# Interface mutations in a minibinder against YchJ

The target was the UPF0225 protein YchJ from Methylophaga frappieri.

Target sequence: MATQLMRARYSAFTLGKIDFLLQTLHPDKRQPDDREHLETICATTTWLGLTILANTQQTDTASVEFVAFYDDSPLGQLHERSQFTYETGLWFYRDGLILPPVSLPRNAVCLCGSGLKFKRCHGR

Starting binder sequence: QEFKEIARYITFRELRRFLRRYSSSRSSHSISRLIRRARQFLFYFLFGGGRNPENEEELLKFRRKIAKFFKKQ

Folding the sequences together gives this model.
């Protein structure tokens, strides 16, 4: 399932598993310096959570819309509608469309684990 | 094609160096805004729009802002 790959790739980003991220990127989409870019993002970004918002799946293609949160001020969001293809028994990530940040409740507890409300922590 | 590739290398190398140098330090709000923008451009290059040539102009404008910041340091 493409959503399973999306969750696995998110975990790989949190753990710095660069080889897994490269292996699950579709060969047609690989670019020079992908390793260096992935290493930099993993080294400089602290992920705070993942929410899958929607998915649609055909036989050999899938679209997964998610938001991944990261520690930044204001709160970092990677909101993406990602495209995946199923080839030779494996799912591959291809690319996506980056979408505007989602709105978050200001009085909810912040995702960072500080115990502060969002409006007083990463929502400032 | 060759022009697109050259522009990508210059832009990515500068953004990666900036993020690695400044992302772990507690810094001013102006530096924090630059860090935020630099990460956004790296995400665009990794996941979609940044691999599109039309986005390179915005990246070059941002690179100039980073260079100007370092001149003032």
């Amino acid at each position: 399932m493409a959503t399973q790959l999306m969750r696995a790739r998110y975990s790989a980003f949190t753990l710095g598993k660069i080889d897994f991220l490269l292996q699950t990127l579709h060969p047609d989409k690989r670019q020079p310096d992908d390793r260096e870019h992935l290493e930099t993002i993993c080294a400089t970004t602290t992920w705070l959570g993942l929410t899958i918002l929607a998915n649609t799946q055909q036989t050999d293609t899938a679209s997964v819309e998610f938001v991944a949160f990261y520690d930044d001020s204001p709160l970092g969001q990677l909101h993406e509608r990602s495209q995946f293809t199923y080839e030779t028994g494996l799912w591959f990530y291809r690319d996506g469309l980056i979408l505007p940040p989602v709105s978050l409740p200001r009085n909810a507890v912040c995702l960072c684990g500080s115990g502060l409300k969002f409006k007083r922590c990463h929502g400032r | 094609q060759e022009f697109k590739e050259i522009a990508r290398y210059i832009t990515f190398r500068e953004l990666r160096r900036f993020l690695r140098r400044y992302s772990s330090s507690r810094s001013s709000h102006s530096i924090s805004r630059l860090i935020r923008r630099a990460r956004q451009f790296l995400f665009y290059f990794l996941f979609g729009g940044g691999r599109n040539p039309e986005n390179e102009e915005e990246l070059l404008k941002f690179r100039r802002k980073i260079a100007k910041f370092f001149k003032k340091q």

All structures and outcomes here came from computational prediction, and none from an assay.

## The binder helices around target H37 and I41

The first candidate carried L42W, which left the starting design, the initial template, by far the better predicted binder. L42, in binder helix 2, had rested against H37, T40 and I41 on a target helix. With tryptophan there, the binder could not be placed reliably, possibly because the large ring did not fit the space that leucine filled.

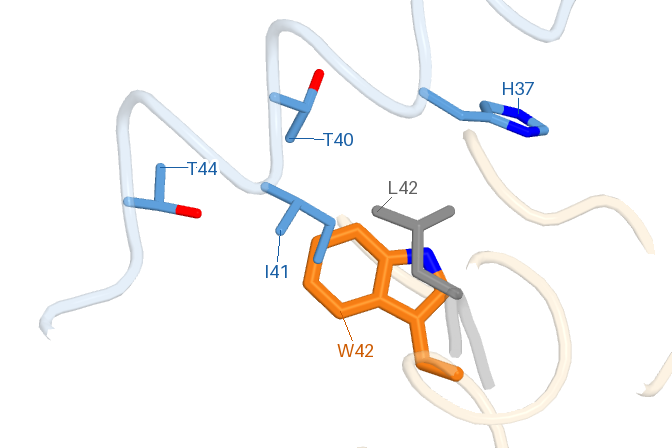
L42W beside target H37, T40, I41 and T44, with the old side chain in gray, the new one in orange and target residues in blue. Only one of the repeated predictions is pictured each time, with dashes for its possible hydrogen bonds; the text counts only contacts that most of the models share.

For F12W, in binder helix 1, the predicted effect on binding was neutral. Tryptophan lay against target H37 as phenylalanine had, while binder Y9 lost its contact with target D33. The larger ring found no new partner, and the template was kept.

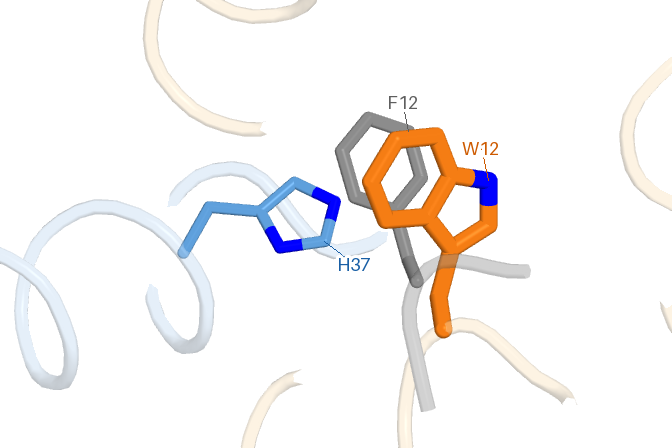
F12W beside target H37.

Modelled engagement of the target by the L42K/L46M candidate fell sharply. The two helix 2 leucines had together covered target H37, L38, T40 and I41, and no dependable complex emerged without them. A charge beside the nonpolar target I41 was a plausible cause, although the two mutations were not separated.

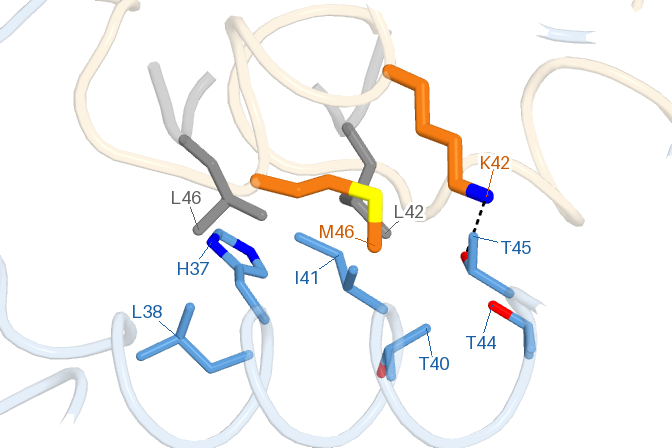
L42K and L46M with target H37, L38, T40, I41, T44 and T45.

With L42S alone, the template remained the better predicted binder. The candidate's position on the target was uncertain, but a small, polar serine would be unlikely to replace leucine's packing against target H37, T40 and I41. Since both a larger and a smaller residue did worse, this site appeared to prefer a medium-sized hydrophobic side chain.

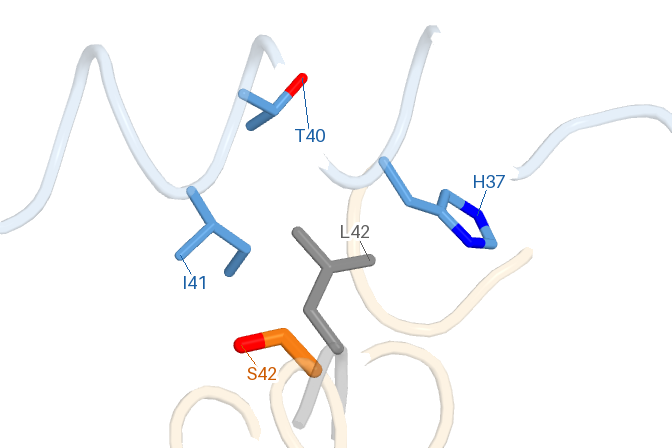
L42S with target H37, T40 and I41.

The pairing of F12L with F43L was neutral for computed binding and was not carried forward. Binder L12 still met target H37, and L43, in helix 2, kept target I41, W47 and Y70 but no longer reached L78. Nearby, binder F47 exchanged packing against target Y93 for F66, the binder G48 backbone hydrogen-bonded to target Y93, and binder R39 settled against target T45. Binder Y9 lost target D33, and binder R36 lost its hydrogen bond to the target S73 backbone. Leucine thus seemed an adequate substitute for both rings, perhaps helped by these rearrangements.

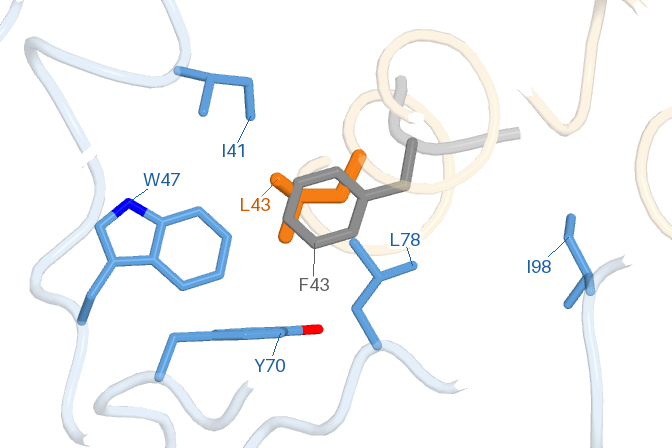
F43L among target I41, W47, Y70, L78 and I98.

Predicted engagement by the L46S candidate persisted essentially unchanged, and the template stood. Leucine had packed against target H37, L38 and I41, whereas serine only grazed H37 and I41. Binder F47 gained contact with target I41, while binder Y9 lost target D33 and binder R39 lost its hydrogen bond to target T45. Position 46 tolerated serine better than position 42 had, possibly because F47 took over some of its packing.

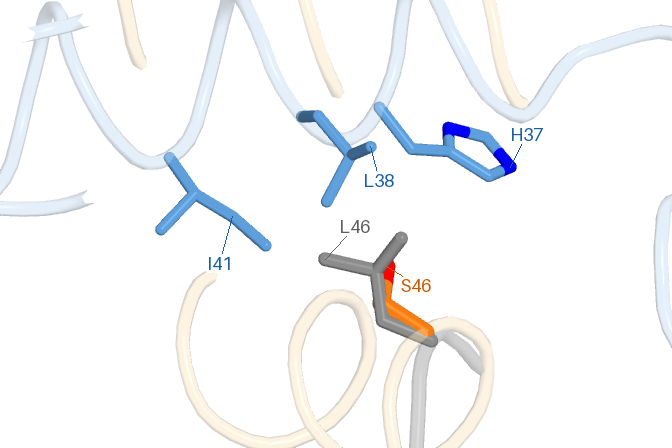
L46S with target H37, L38 and I41.

## Along binder helix 2

Once S32R was introduced, the template was outperformed by a wide margin as a predicted binder. Neither serine nor arginine at this helix 2 position made a persistent contact with the target, so the contacts did not explain the gain. Arginine favors helices more than serine does, and its charge might complement the acidic residues at the target site, but both explanations were conjecture. This candidate became the template.

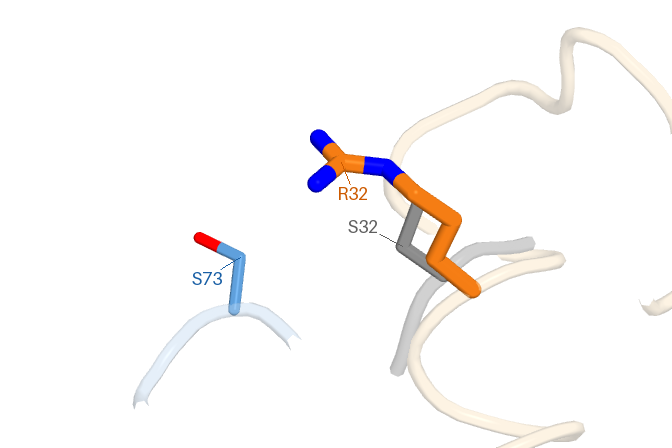
S32R shown with target S73.

The combination of L42P and F47L was strongly unfavorable for predicted binding and gave no trustworthy arrangement of the complex. Binder F47, at the end of helix 2, had nestled among target F13, L78, E80 and Y93, with its backbone hydrogen-bonded to target Y93 and G96. Leucine might have filled that site less well, and proline, which lacks a backbone amide hydrogen, could have distorted the helix at the already sensitive position 42. Their separate contributions remained unknown.

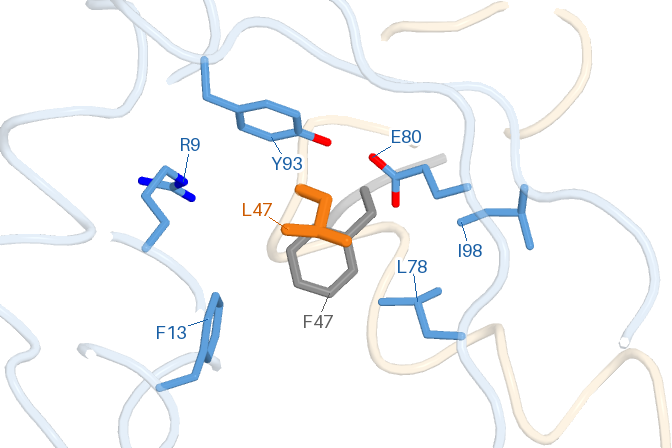
F47L among target R9, F13, L78, E80, Y93 and I98.

Computed engagement by the L46Y candidate waned markedly. In the template, binder L46 touched target H37 and L38; tyrosine instead packed against target F13, L38 and I41 and hydrogen-bonded to target R9. Binder R51 also gained contacts with target L25 and K29. However, binder Y9 lost target D33, binder R39 lost its hydrogen bond to target T45, and binder F47 lost its packing against target Y93. Given that serine had been tolerated, the added bulk probably disturbed the surrounding fit more than the new contacts could repay.

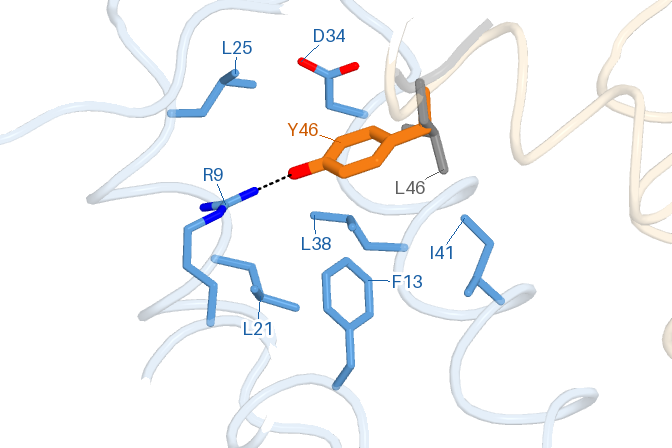
L46Y with target residues including R9, F13, L25, L38 and I41.

## The target helix from E36 to I41

Making R16K in binder helix 1 left the template much the stronger predicted binder. Arginine had lain along target E36, H37 and T40 and hydrogen-bonded to H37. Lysine kept a hydrogen bond to H37 and added a salt bridge with E36, but no longer touched T40. Positive charge alone was apparently insufficient, which suggested a role for arginine's longer reach and broad, flat guanidinium group.

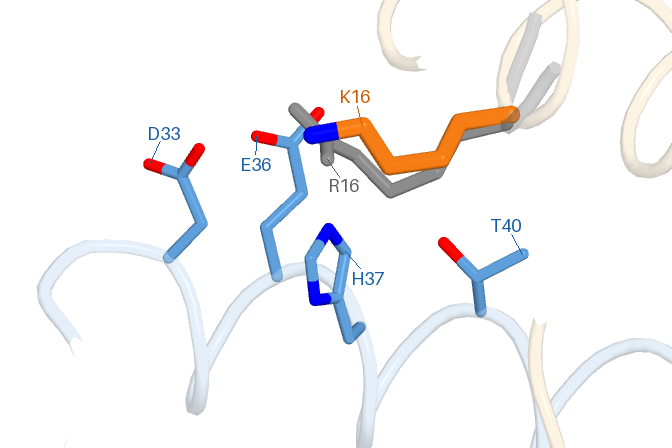
R16K with target D33, E36, H37 and T40.

For F43H together with L46S, the expected effect on binding was highly unfavorable. No reliable complex was obtained, whereas the template had set F43 against target I41, W47, Y70 and L78, and L46 against target H37 and L38. L46S alone had been neutral on the earlier template, so suspicion fell on the polar histidine in a hydrophobic site. A combined cost of weakening both positions was also possible.

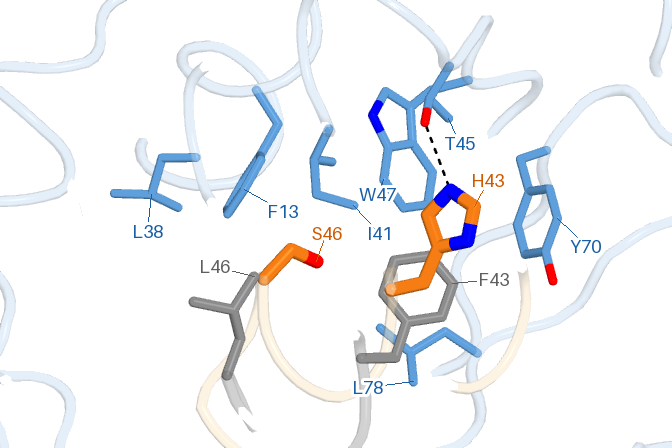
F43H and L46S with target residues including L38, I41, W47, Y70 and L78.

Modelled engagement by the L19I/R20H candidate dropped steeply. Both original helix 1 residues had leaned on target T40, and R20 had also hydrogen-bonded to it; the candidate had no well-defined position on the target. Isoleucine branches closer to the backbone than leucine, and histidine is shorter than arginine and mostly uncharged, so either could have spoiled the fit around T40.

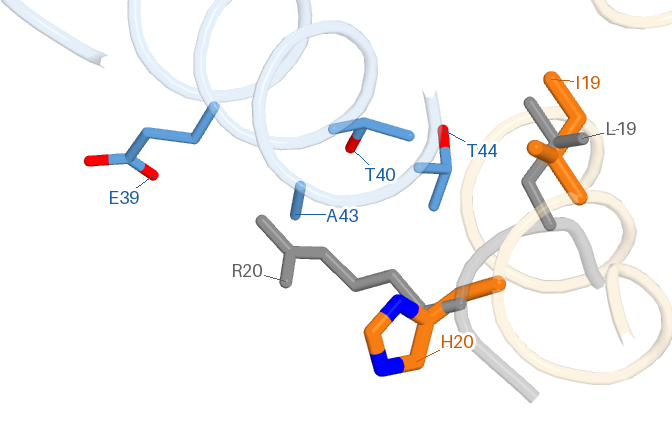
L19I and R20H with target E39, T40, A43 and T44.

## The loop after binder helix 2

With R51H, the template was matched as a predicted binder and was retained. Binder R51 had formed a salt bridge with target D34 in the starting design and a hydrogen bond to target Q31 in the current template. Histidine made no lasting contact, implying that this loop side chain contributed little.

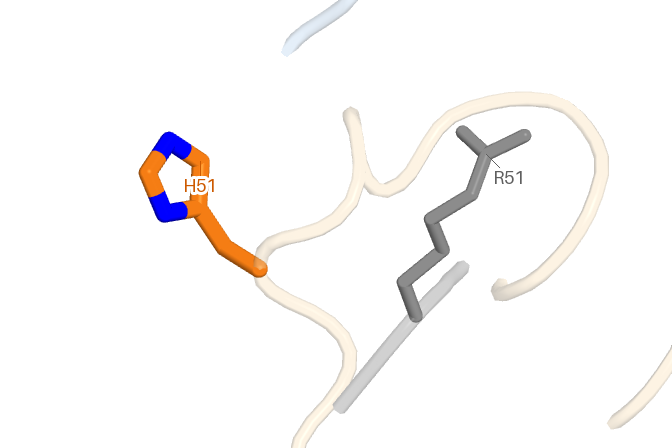
R51H, with the old binder superimposed on the new pose and no target residue near enough to draw.

The joint effect of Y44R and G48E was favorable for predicted binding, and both mutations entered the template. At position 44, in helix 2, arginine preserved tyrosine's packing against target I98. In the loop, glycine had only brushed target G96 and I98, whereas glutamate packed against I98 and hydrogen-bonded to its backbone. This added hold on a target strand offered a plausible explanation, but neither mutation was tested alone.

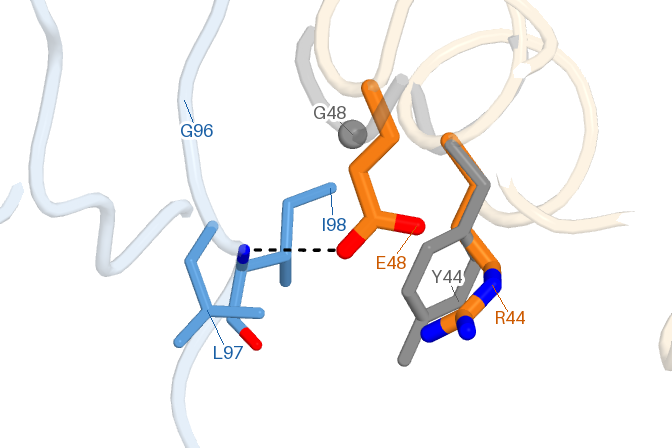
Y44R and G48E with target G96, L97 and I98.

Predicted engagement by the G49K candidate weakened greatly. Binder G49 had made only glancing contact with target Q31 and D95, and the lysine variant could not be positioned with confidence. Such slight contacts did not account for the loss. The loop may have needed a backbone conformation that glycine adopts easily, or lacked room for a long side chain.

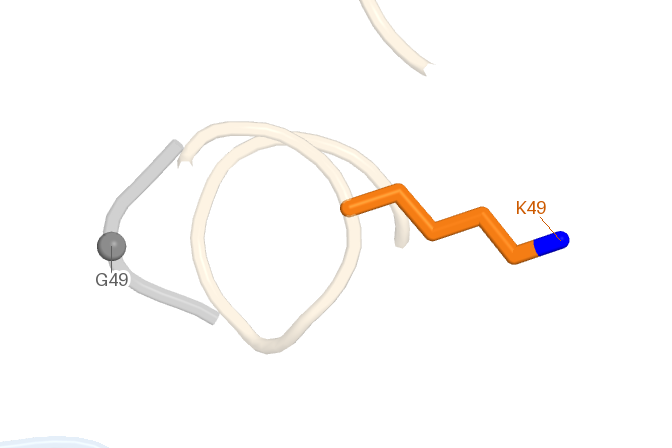
G49K, with the variant superimposed on the earlier design's pose and no target residue near enough to draw.

## Binder helix 1 at target D33

When Y9R was introduced, the template was outperformed as a predicted binder, and the mutation was kept. Tyrosine had merely rested against D33, in a target loop, whereas arginine formed a salt bridge with it. Binder R16 gave up the salt bridge that it had by then formed with the same aspartate. Position 9 may have been the better place from which to pair with this charge.

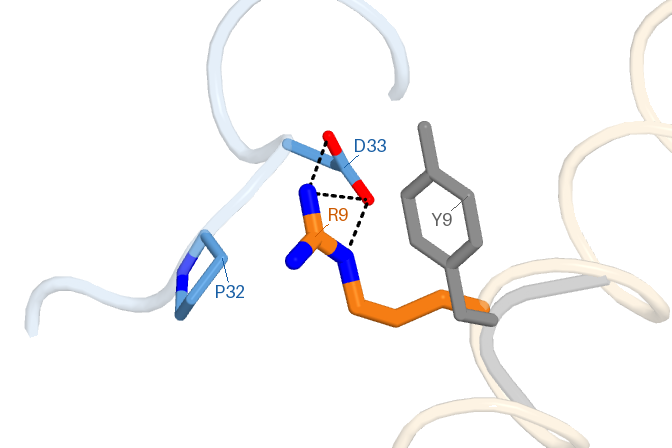
Y9R with target P32 and D33.

## The interface as a whole

The best design combined Y9R, S32R, Y44R and G48E. It was predicted to bind far better than the starting design, and its interface was modelled with confidence.

Final binder sequence: QEFKEIARRITFRELRRFLRRYSSSRSSHSIRRLIRRARQFLFRFLFEGGRNPENEEELLKFRRKIAKFFKKQ

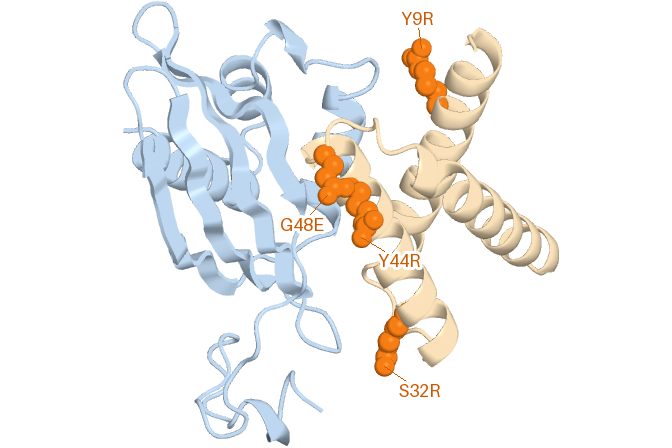
The whole final complex, with the target in pale blue, the binder in pale orange and side chains that differ from the start as orange spheres.

The predictions favored a hydrophobic center on binder helix 2. This comprised leucine at 42 against target H37, T40 and I41, a nonpolar residue at 43 against target I41, W47 and Y70, and F47 among target F13, L78 and Y93, although F47 was never varied alone. Around it, they favored arginine at 16 along the target helix, arginine at 9 opposite target D33, the L19/R20 pair on target T40 and the R44/E48 pair on target I98. Arginine at 32 helped without a steady contact, while binder R39, salt-bridged to target D72, went untested.

Binder positions 12 and 51 tolerated the substitutions tried, and position 46 accepted serine on its own but not tyrosine. The predictions also argued against a much larger or smaller residue at 42, lysine in place of R16 or G49, and polar residues at 43 and 46 together.